Mutating a minibinder against a Parcubacteria protein

The target is a phosphatidylglycerol lysyltransferase C-terminal domain-containing protein from the Parcubacteria group.

Target sequence: MVDMISWNPDLPGRHFKELRNALSKFNREHQVKVIPTSELDKKDLHDVVDRWFVSRDKDGIVVLPGRYHNMINNNFGGTESSRVMLVDDKSVGFNAGWETPNNSSEWSASIGIHDYSVHDLGVALMYEDLVWIKNAGYKTCDLEGSDPQALRFKTQFFNEFKTYKTYTFYVK

Starting binder sequence: HFVYRVNVHDPLGPGVDSQDIEVPDSEVPNDAAMYRVARRLAIEVLARVRAAKVASGALTEAEARKLRKVTVRVRKEN

Predicted structure:
Amino acid sequence: MVDMISWNPDLPGRHFKELRNALSKFNREHQVKVIPTSELDKKDLHDVVDRWFVSRDKDGIVVLPGRYHNMINNNFGGTESSRVMLVDDKSVGFNAGWETPNNSSEWSASIGIHDYSVHDLGVALMYEDLVWIKNAGYKTCDLEGSDPQALRFKTQFFNEFKTYKTYTFYVK
Amino acid sequence: HFVYRVNVHDPLGPGVDSQDIEVPDSEVPNDAAMYRVARRLAIEVLARVRAAKVASGALTEAEARKLRKVTVRVRKEN
Repeated sequence: MVDMISWNPDLPGRHFKELRNALSKFNREHQVKVIPTSELDKKDLHDVVDRWFVSRDKDGIVVLPGRYHNMINNNFGGTESSRVMLVDDKSVGFNAGWETPNNSSEWSASIGIHDYSVHDLGVALMYEDLVWIKNAGYKTCDLEGSDPQALRFKTQFFNEFKTYKTYTFYVK
Repeated sequence: HFVYRVNVHDPLGPGVDSQDIEVPDSEVPNDAAMYRVARRLAIEVLARVRAAKVASGALTEAEARKLRKVTVRVRKEN
């Protein structure tokens, strides 16, 4: 959980210097465009999922690509925003989420997948999502449950964050 | 009080049925109780979501049984 009111998109200070350098380099080396997923051919969105799966599978990480293929086929139904990033005219990743139930001032940043072969794309995509969330006027953002590595990645964008106890159940 | 966010996950898409449930401090005196409440709410909420989806015609009974993954996040409120 992070405070979006106080979050500064300029990432000021020495704490964020490496992050600023990575983002600056990414934008110098690439032509970056962000559009709603509805404006891109579904084939191109499915290709992002396929490239993501190949990278995850190659690293021995078990993922469920069918979930994201179905989401694309359903035009991201149930999400309140879905945006795709184009890098040099190629779709490379997308973010989606929804307004947190029973809290209209909070965003749930639930979906973010990308082509892991593009250097620093994870950083660029996370930054795009945070900028969008702040500009949309949300006061807080739920970054969702994470393993320790994913948590370290997400929290690099913030001076402060709150963690909560999360349980996962598979019910018969 | 505590707030338990109970998310029922769609196995075939990104969709989540999400509910926030207020739980009095007296029901959560320790971590073991926190877990027991989370498990109880996961079971109860999933059953209600399955029943509602079948009743509305959004899912068949067979499709509703595929809703199995529930995540519960617990936060303390003032």

All structures and effects on binding described here are computed predictions, and none has been measured.

With Q19Y/A38P in place, the binder is predicted to underperform the starting design, which remains the running best. The candidate has no reliable docked structure. Binder Q19 only grazes target N102, whereas A38, in the binder's helix, rests on target Y167 and F169. Proline disrupts helices and is the likelier culprit, though the mutations are not separated.

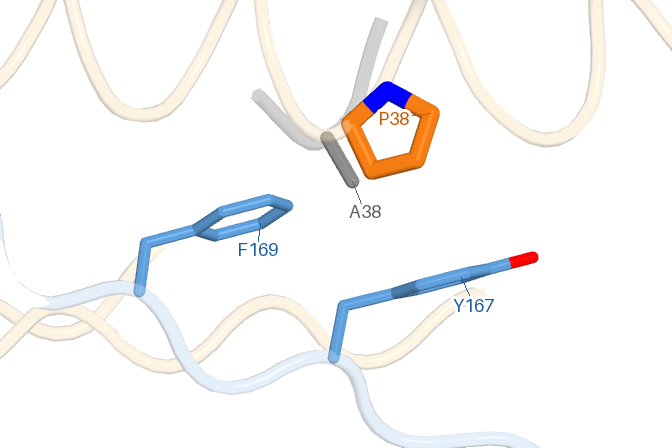
A38P beside target Y167 and F169, with the old side chain in gray, the new one in orange and target residues in blue. Each close-up shows one of several predicted models, with close polar atoms joined by dashes; the text follows the consensus of the predictions, so the two can differ.

Predicted binding change for D20S/R73W: essentially none. Binder position 20 gives up a marginal contact. In the binder's third strand, W73 trades arginine's salt bridge to target D142 for packing against target D142, E144, Y164 and T166. The broad ring may compensate for the lost charge pair. The running best stands.

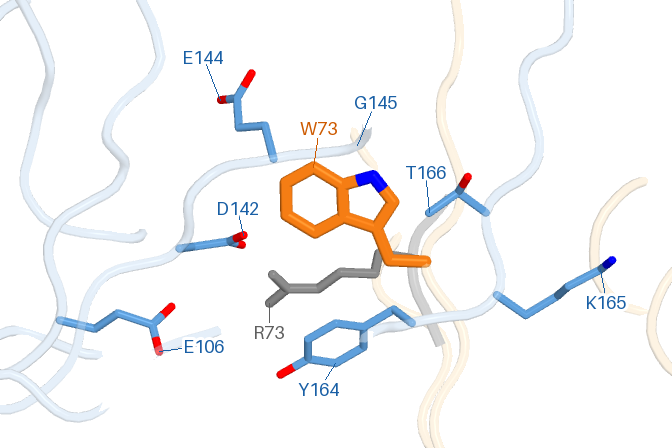
R73W among target residues including D142, E144, Y164 and T166.

The binder is altered by R68L/V70Y. Its modelled grip on the target loosens, and the pair is dropped. In the running best, binder R68 and V70 form backbone hydrogen bonds with target V171 and F169, at one end of a strand pairing between the proteins. The candidate cannot be placed with confidence. A bulky tyrosine might crowd that pairing, but either mutation could be responsible.

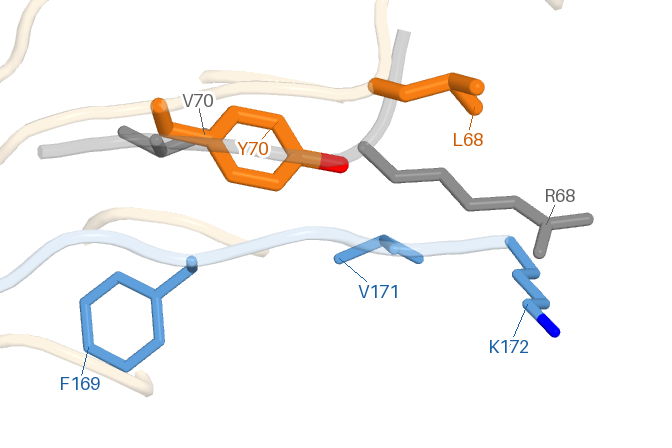
R68L and V70Y near target F169, V171 and K172.

Expected affinity (R39W/V74Q): a decline from the running best, which is kept. Binder R39 leans from the helix onto target F169, while binder V74 bonds to the backbone of target K165 and packs against Y167. With both replaced, the model finds no convincing binding mode, so there are no new contacts to explain the decline.

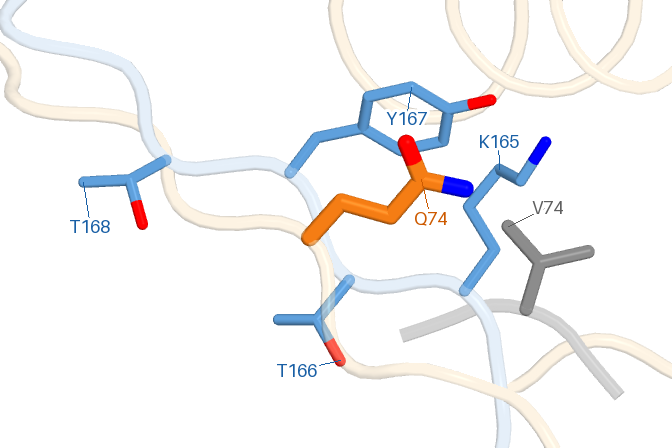
V74Q near target K165 to T168, with the variant laid onto the earlier design's pose.

With Y35K/R73K in place, the binder is predicted to roughly match the running best and is not adopted. In the helix, K35 keeps tyrosine's contact with target Y167 but loses F169. K73 preserves both the salt bridge to target D142 and the packing on Y164, as suits another long, positive side chain. Elsewhere, binder I43 replaces R68 against target V171, and binder L12 loses its hydrogen bond to target N70.

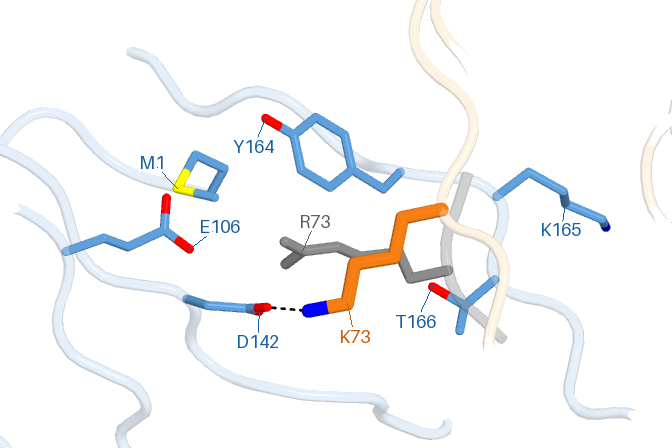
R73K near target E106, D142, Y164 and T166.

Computed binding change for M34E: none to speak of. Binder M34 packs from the helix against target K165 and Y167. Glutamate stays on Y167, adds a hydrogen bond to it and forms a salt bridge with K165. The cost of taking a charge out of water may cancel these gains. Methionine stays.

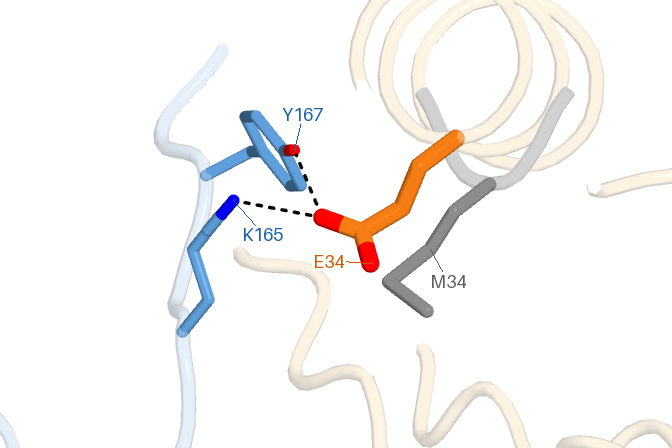
M34E beside target K165 and Y167.

The binder is altered by L12A/V70I. Its predicted grip stays about as it was, and neither mutation is kept. In a binder loop, A12 loses leucine's backbone hydrogen bond to target N70 and only skims the surface. Binder I70 retains the backbone bond to target F169 and reaches V171 with its extra carbon. A small loss and a small gain may be offsetting each other.

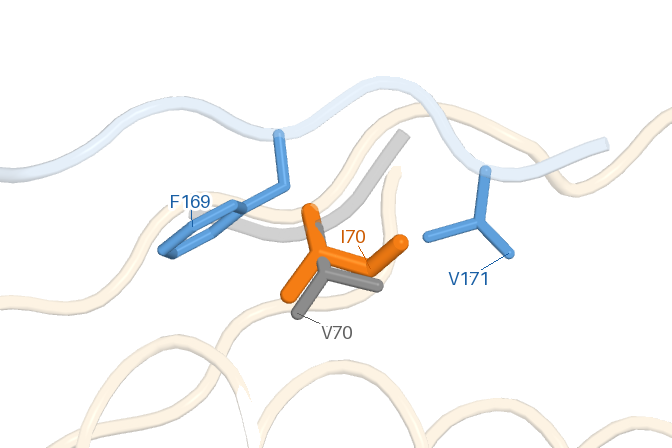
V70I beside target F169 and V171.

Expected affinity (Y35F): no real departure from the running best. Phenylalanine lies against target Y167 and F169 just as the binder's tyrosine does, which suggests that the hydroxyl contributes little. Y35 is retained.

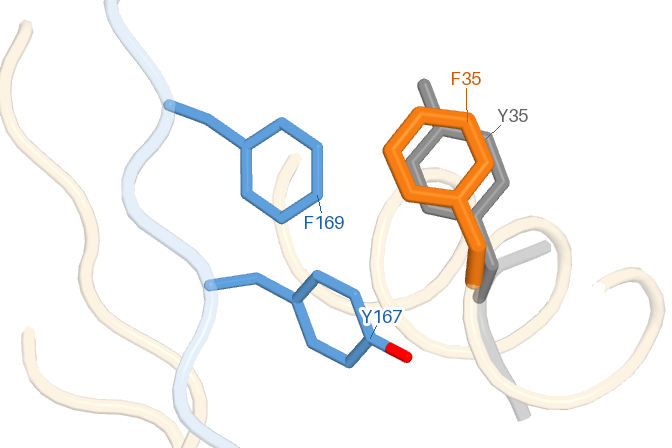
Y35F against target Y167 and F169.

With G15T in place, the binder is predicted to outbind the running best, and takes its place. Binder G15, in a loop, has no lasting contact with the target. Threonine hydrogen-bonds to target W98 and packs against W98 and P101, so both its hydroxyl and its methyl group probably help. The neighbors rearrange: binder S18 gains a backbone bond to target N102, while binder L12 loses its bond to target N70, and binder P14 and V16 leave target M71 and W98, respectively. This gain belongs to a single mutation.

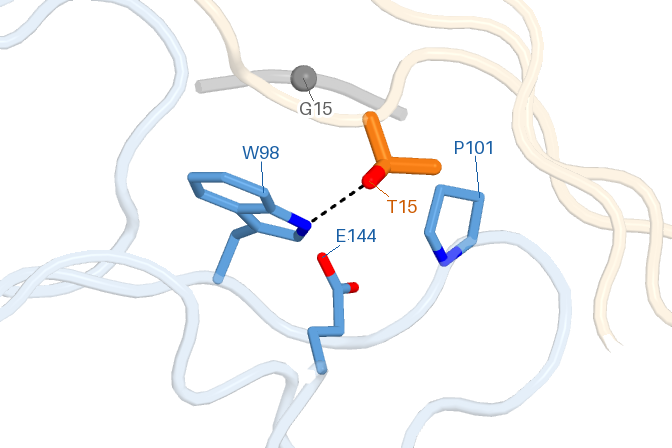
G15T near target W98, P101 and E144, with the old binder laid onto the new pose.

Predicted binding change for P14E/V74A: a decrease, so the pair is discarded. Binder P14 now sits on target G78 and W98, and glutamate occupies the same spot, bringing a charge with no salt-bridge partner. Binder A74 loses valine's backbone bond to target K165 and its packing on Y167, and binder M34 also slips off K165. Either the unpaired charge or the frayed strand end could be costly.

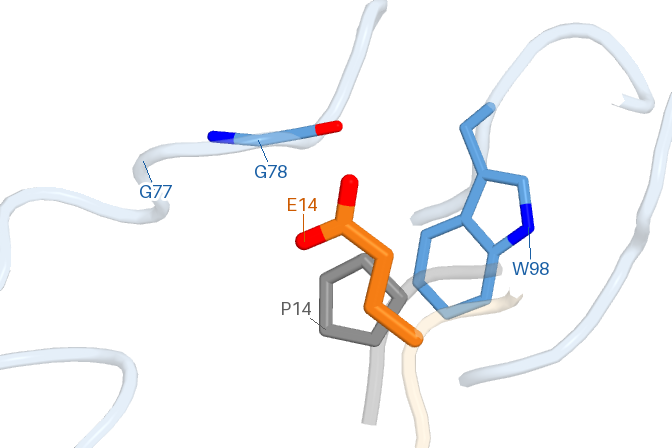
P14E near target G77, G78 and W98.

The binder is altered by P14I/Y35L. Its modelled grip tightens greatly, and this candidate becomes the running best. The contact partners do not change: binder I14 lies on target G78 and W98, and binder L35 on target Y167 and F169. Isoleucine may cover the tryptophan better than proline does, but the contacts alone neither explain the size of the gain nor show which mutation supplies it.

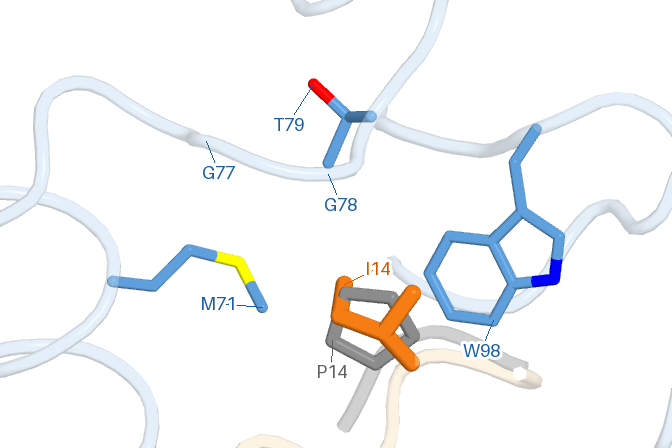
P14I among target M71, G77, G78, T79 and W98.

Expected affinity (I14Q/L46I): a steep decline from the running best, which stands. Binder Q14 remains on target G78 and W98 and adds a hydrogen bond to the G78 backbone. However, binder T15 loses its bond to W98, and binder L12 leaves target N70. In the helix, I46 touches target V171 as leucine does, and binder R50 gains a bond to that residue's backbone. A polar amide probably suits the W98 patch poorly, although isoleucine's weaker helix preference could also contribute.

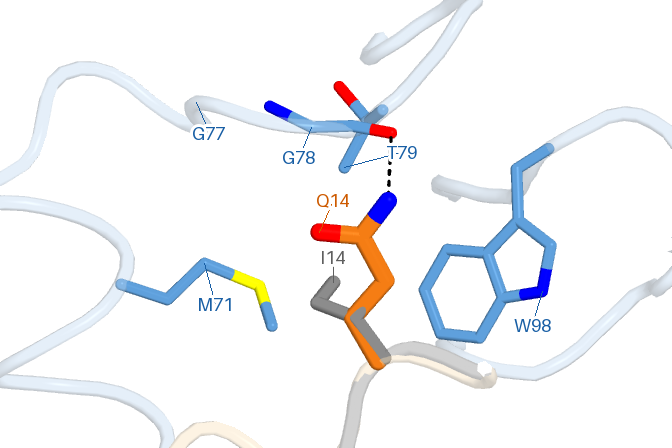
I14Q among target M71, G77, G78, T79 and W98.

With I14N/R73K in place, the binder is predicted to underperform the running best and is set aside. Binder N14 stays on target G78 and W98 and bonds to the G77 backbone, while binder L12 loses its contacts with target R67 and N70. Binder K73 forms salt bridges with both target D142 and E144. Since R73K appeared harmless earlier, suspicion falls on position 14, where a new hydrogen bond again seems a poor exchange for nonpolar surface.

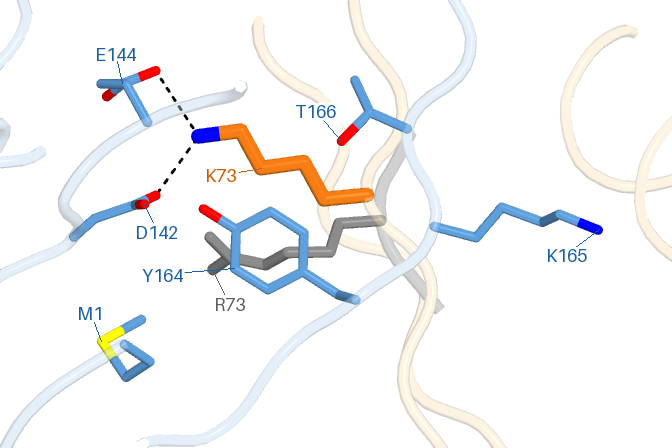
R73K near target D142, E144, Y164 and T166.

Computed binding change for A38L/R73N: an increase, giving a new running best. Binder L38 puts more hydrocarbon against target Y167 and F169 than alanine does, while binder M34 and L35 withdraw from Y167 and M34 also leaves K165. Binder N73 gives up the salt bridge to target D142, keeps Y164 and hydrogen-bonds to T166, which binder T71 now also touches. The credit cannot be divided, but the salt bridge looks dispensable.

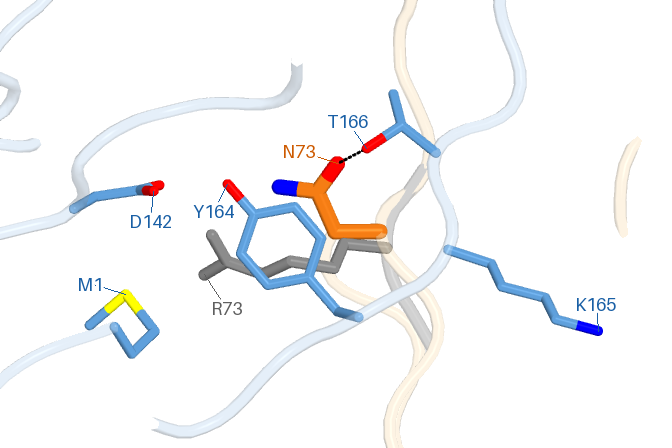
R73N near target D142, Y164, K165 and T166.

The binder is altered by L38M/V74E. Its predicted grip is about unchanged, so the running best stays. Binder M38 covers the same two target rings, and binder M34 and L35 return to Y167. Binder E74 loses the backbone bond to target K165 and the packing on Y167, and binder N73 loses its bond to target T166. The helix may be compensating, but this tolerance also weakens the case against position 74 in the earlier declines.

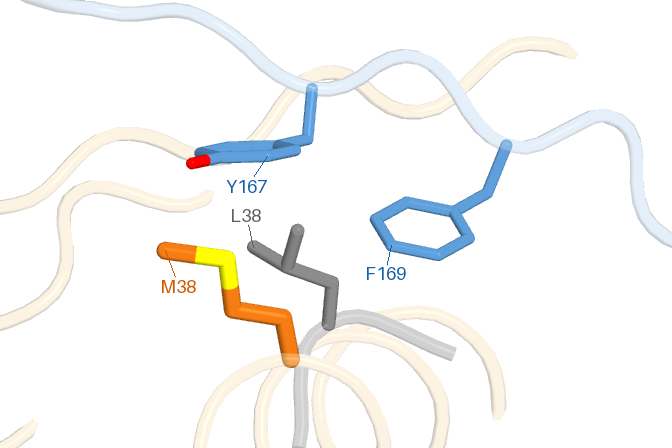
L38M against target Y167 and F169.

Expected affinity (L38S/V70L): no clear departure from the running best, which is retained. Even serine at binder position 38 touches target Y167 and F169. Binder M34 and L35 again settle onto Y167, and binder D31 pairs with target K165. Binder L70 keeps its backbone bond to target F169, though binder K69 and T71 lose packing on target T168 and T166, respectively. Neighbors apparently fill in for a smaller residue 38, so bulk there is not clearly required.

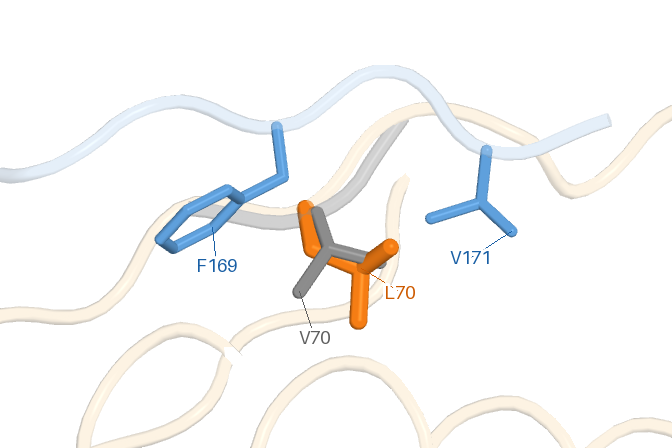
V70L beside target F169 and V171.

With R68K in place, the binder is predicted to match the running best, and arginine stays. Binder K68, in the loop before the third strand, keeps the backbone pairing with target V171 but loses a further hydrogen bond to it and the packing on target K172. Those extra contacts seem to matter little.

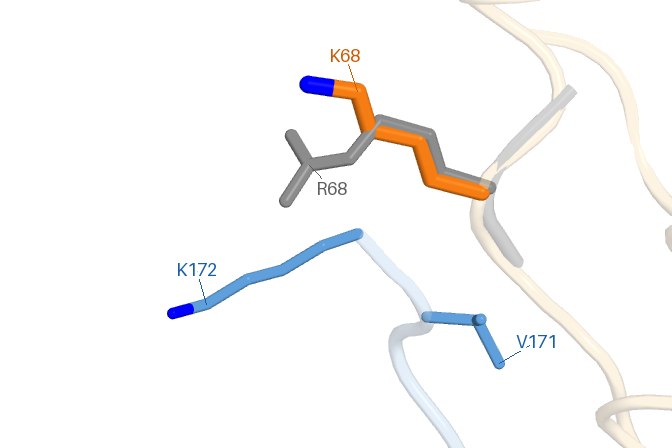
R68K beside target V171 and K172.

Predicted binding change for S18L/T71Q: a large decrease, and the pair is rejected. Binder L18, in the second strand, keeps serine's contacts with target P101 and N102 and adds T100. Binder Q71 stays on target T166 and T168 and gains a hydrogen bond to T168. Binder L12 leaves target N74, but other contacts appear, so the contacts do not account for the drop. Larger side chains may strain these sites, or the pairing strand may miss threonine's strand-favoring shape.

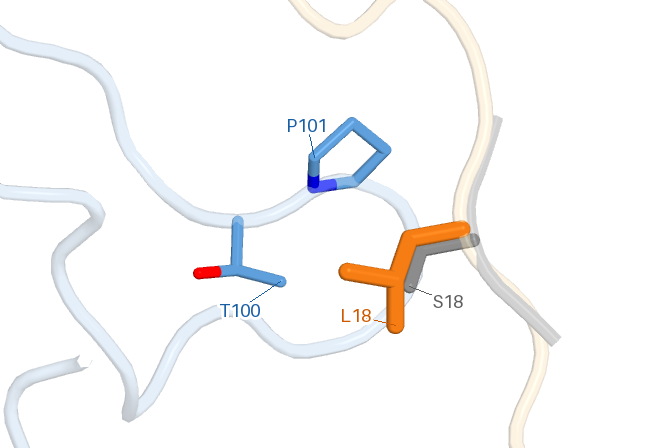
S18L beside target T100 and P101.

The overall best carries P14I, G15T, Y35L, A38L and R73N. It is predicted to bind far better than the starting design, with a confidently modelled interface.

Final binder sequence: HFVYRVNVHDPLGITVDSQDIEVPDSEVPNDAAMLRVLRRLAIEVLARVRAAKVASGALTEAEARKLRKVTVNVRKEN

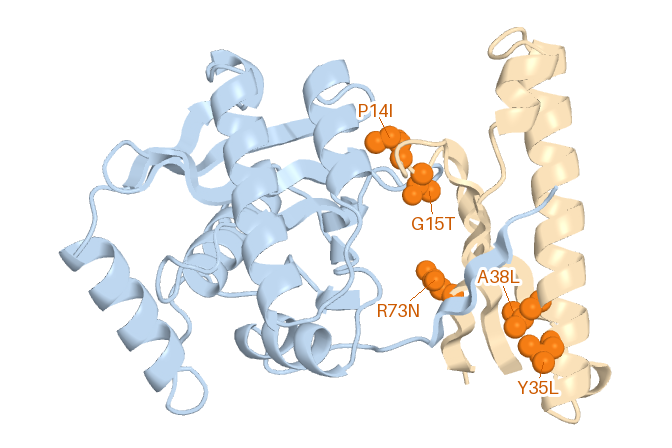
The final complex, with the target in pale blue, the binder in pale orange and the side chains that differ from the start as orange spheres.

The predictions favor a binder that pairs a strand with target K165 to V171, through the backbone of binder positions 68, 70, 72 and 74, although the bond at 74 can be spared in one setting. Position 70 accepts valine, isoleucine or leucine. Position 73 accepts varied side chains that reach target Y164, with no need for a salt bridge. The binder's helix covers target Y167, F169 and V171 through L38, R39, A42 and L46. Leucines at 35 and 38 arrive with predicted gains, though neither is tested alone and 38 also tolerates methionine and serine.

The clearest side-chain preferences lie around target G78, W98 and P101, where the predictions favor nonpolar isoleucine at binder position 14 and threonine over glycine at 15. They disfavor polar or charged replacements at 14, the pair S18L/T71Q, and the pairs that include proline at 38, tryptophan at 39 or tyrosine at 70, each judged only alongside a second mutation. Extra hydrogen bonds or salt bridges are not in themselves enough to improve predicted binding.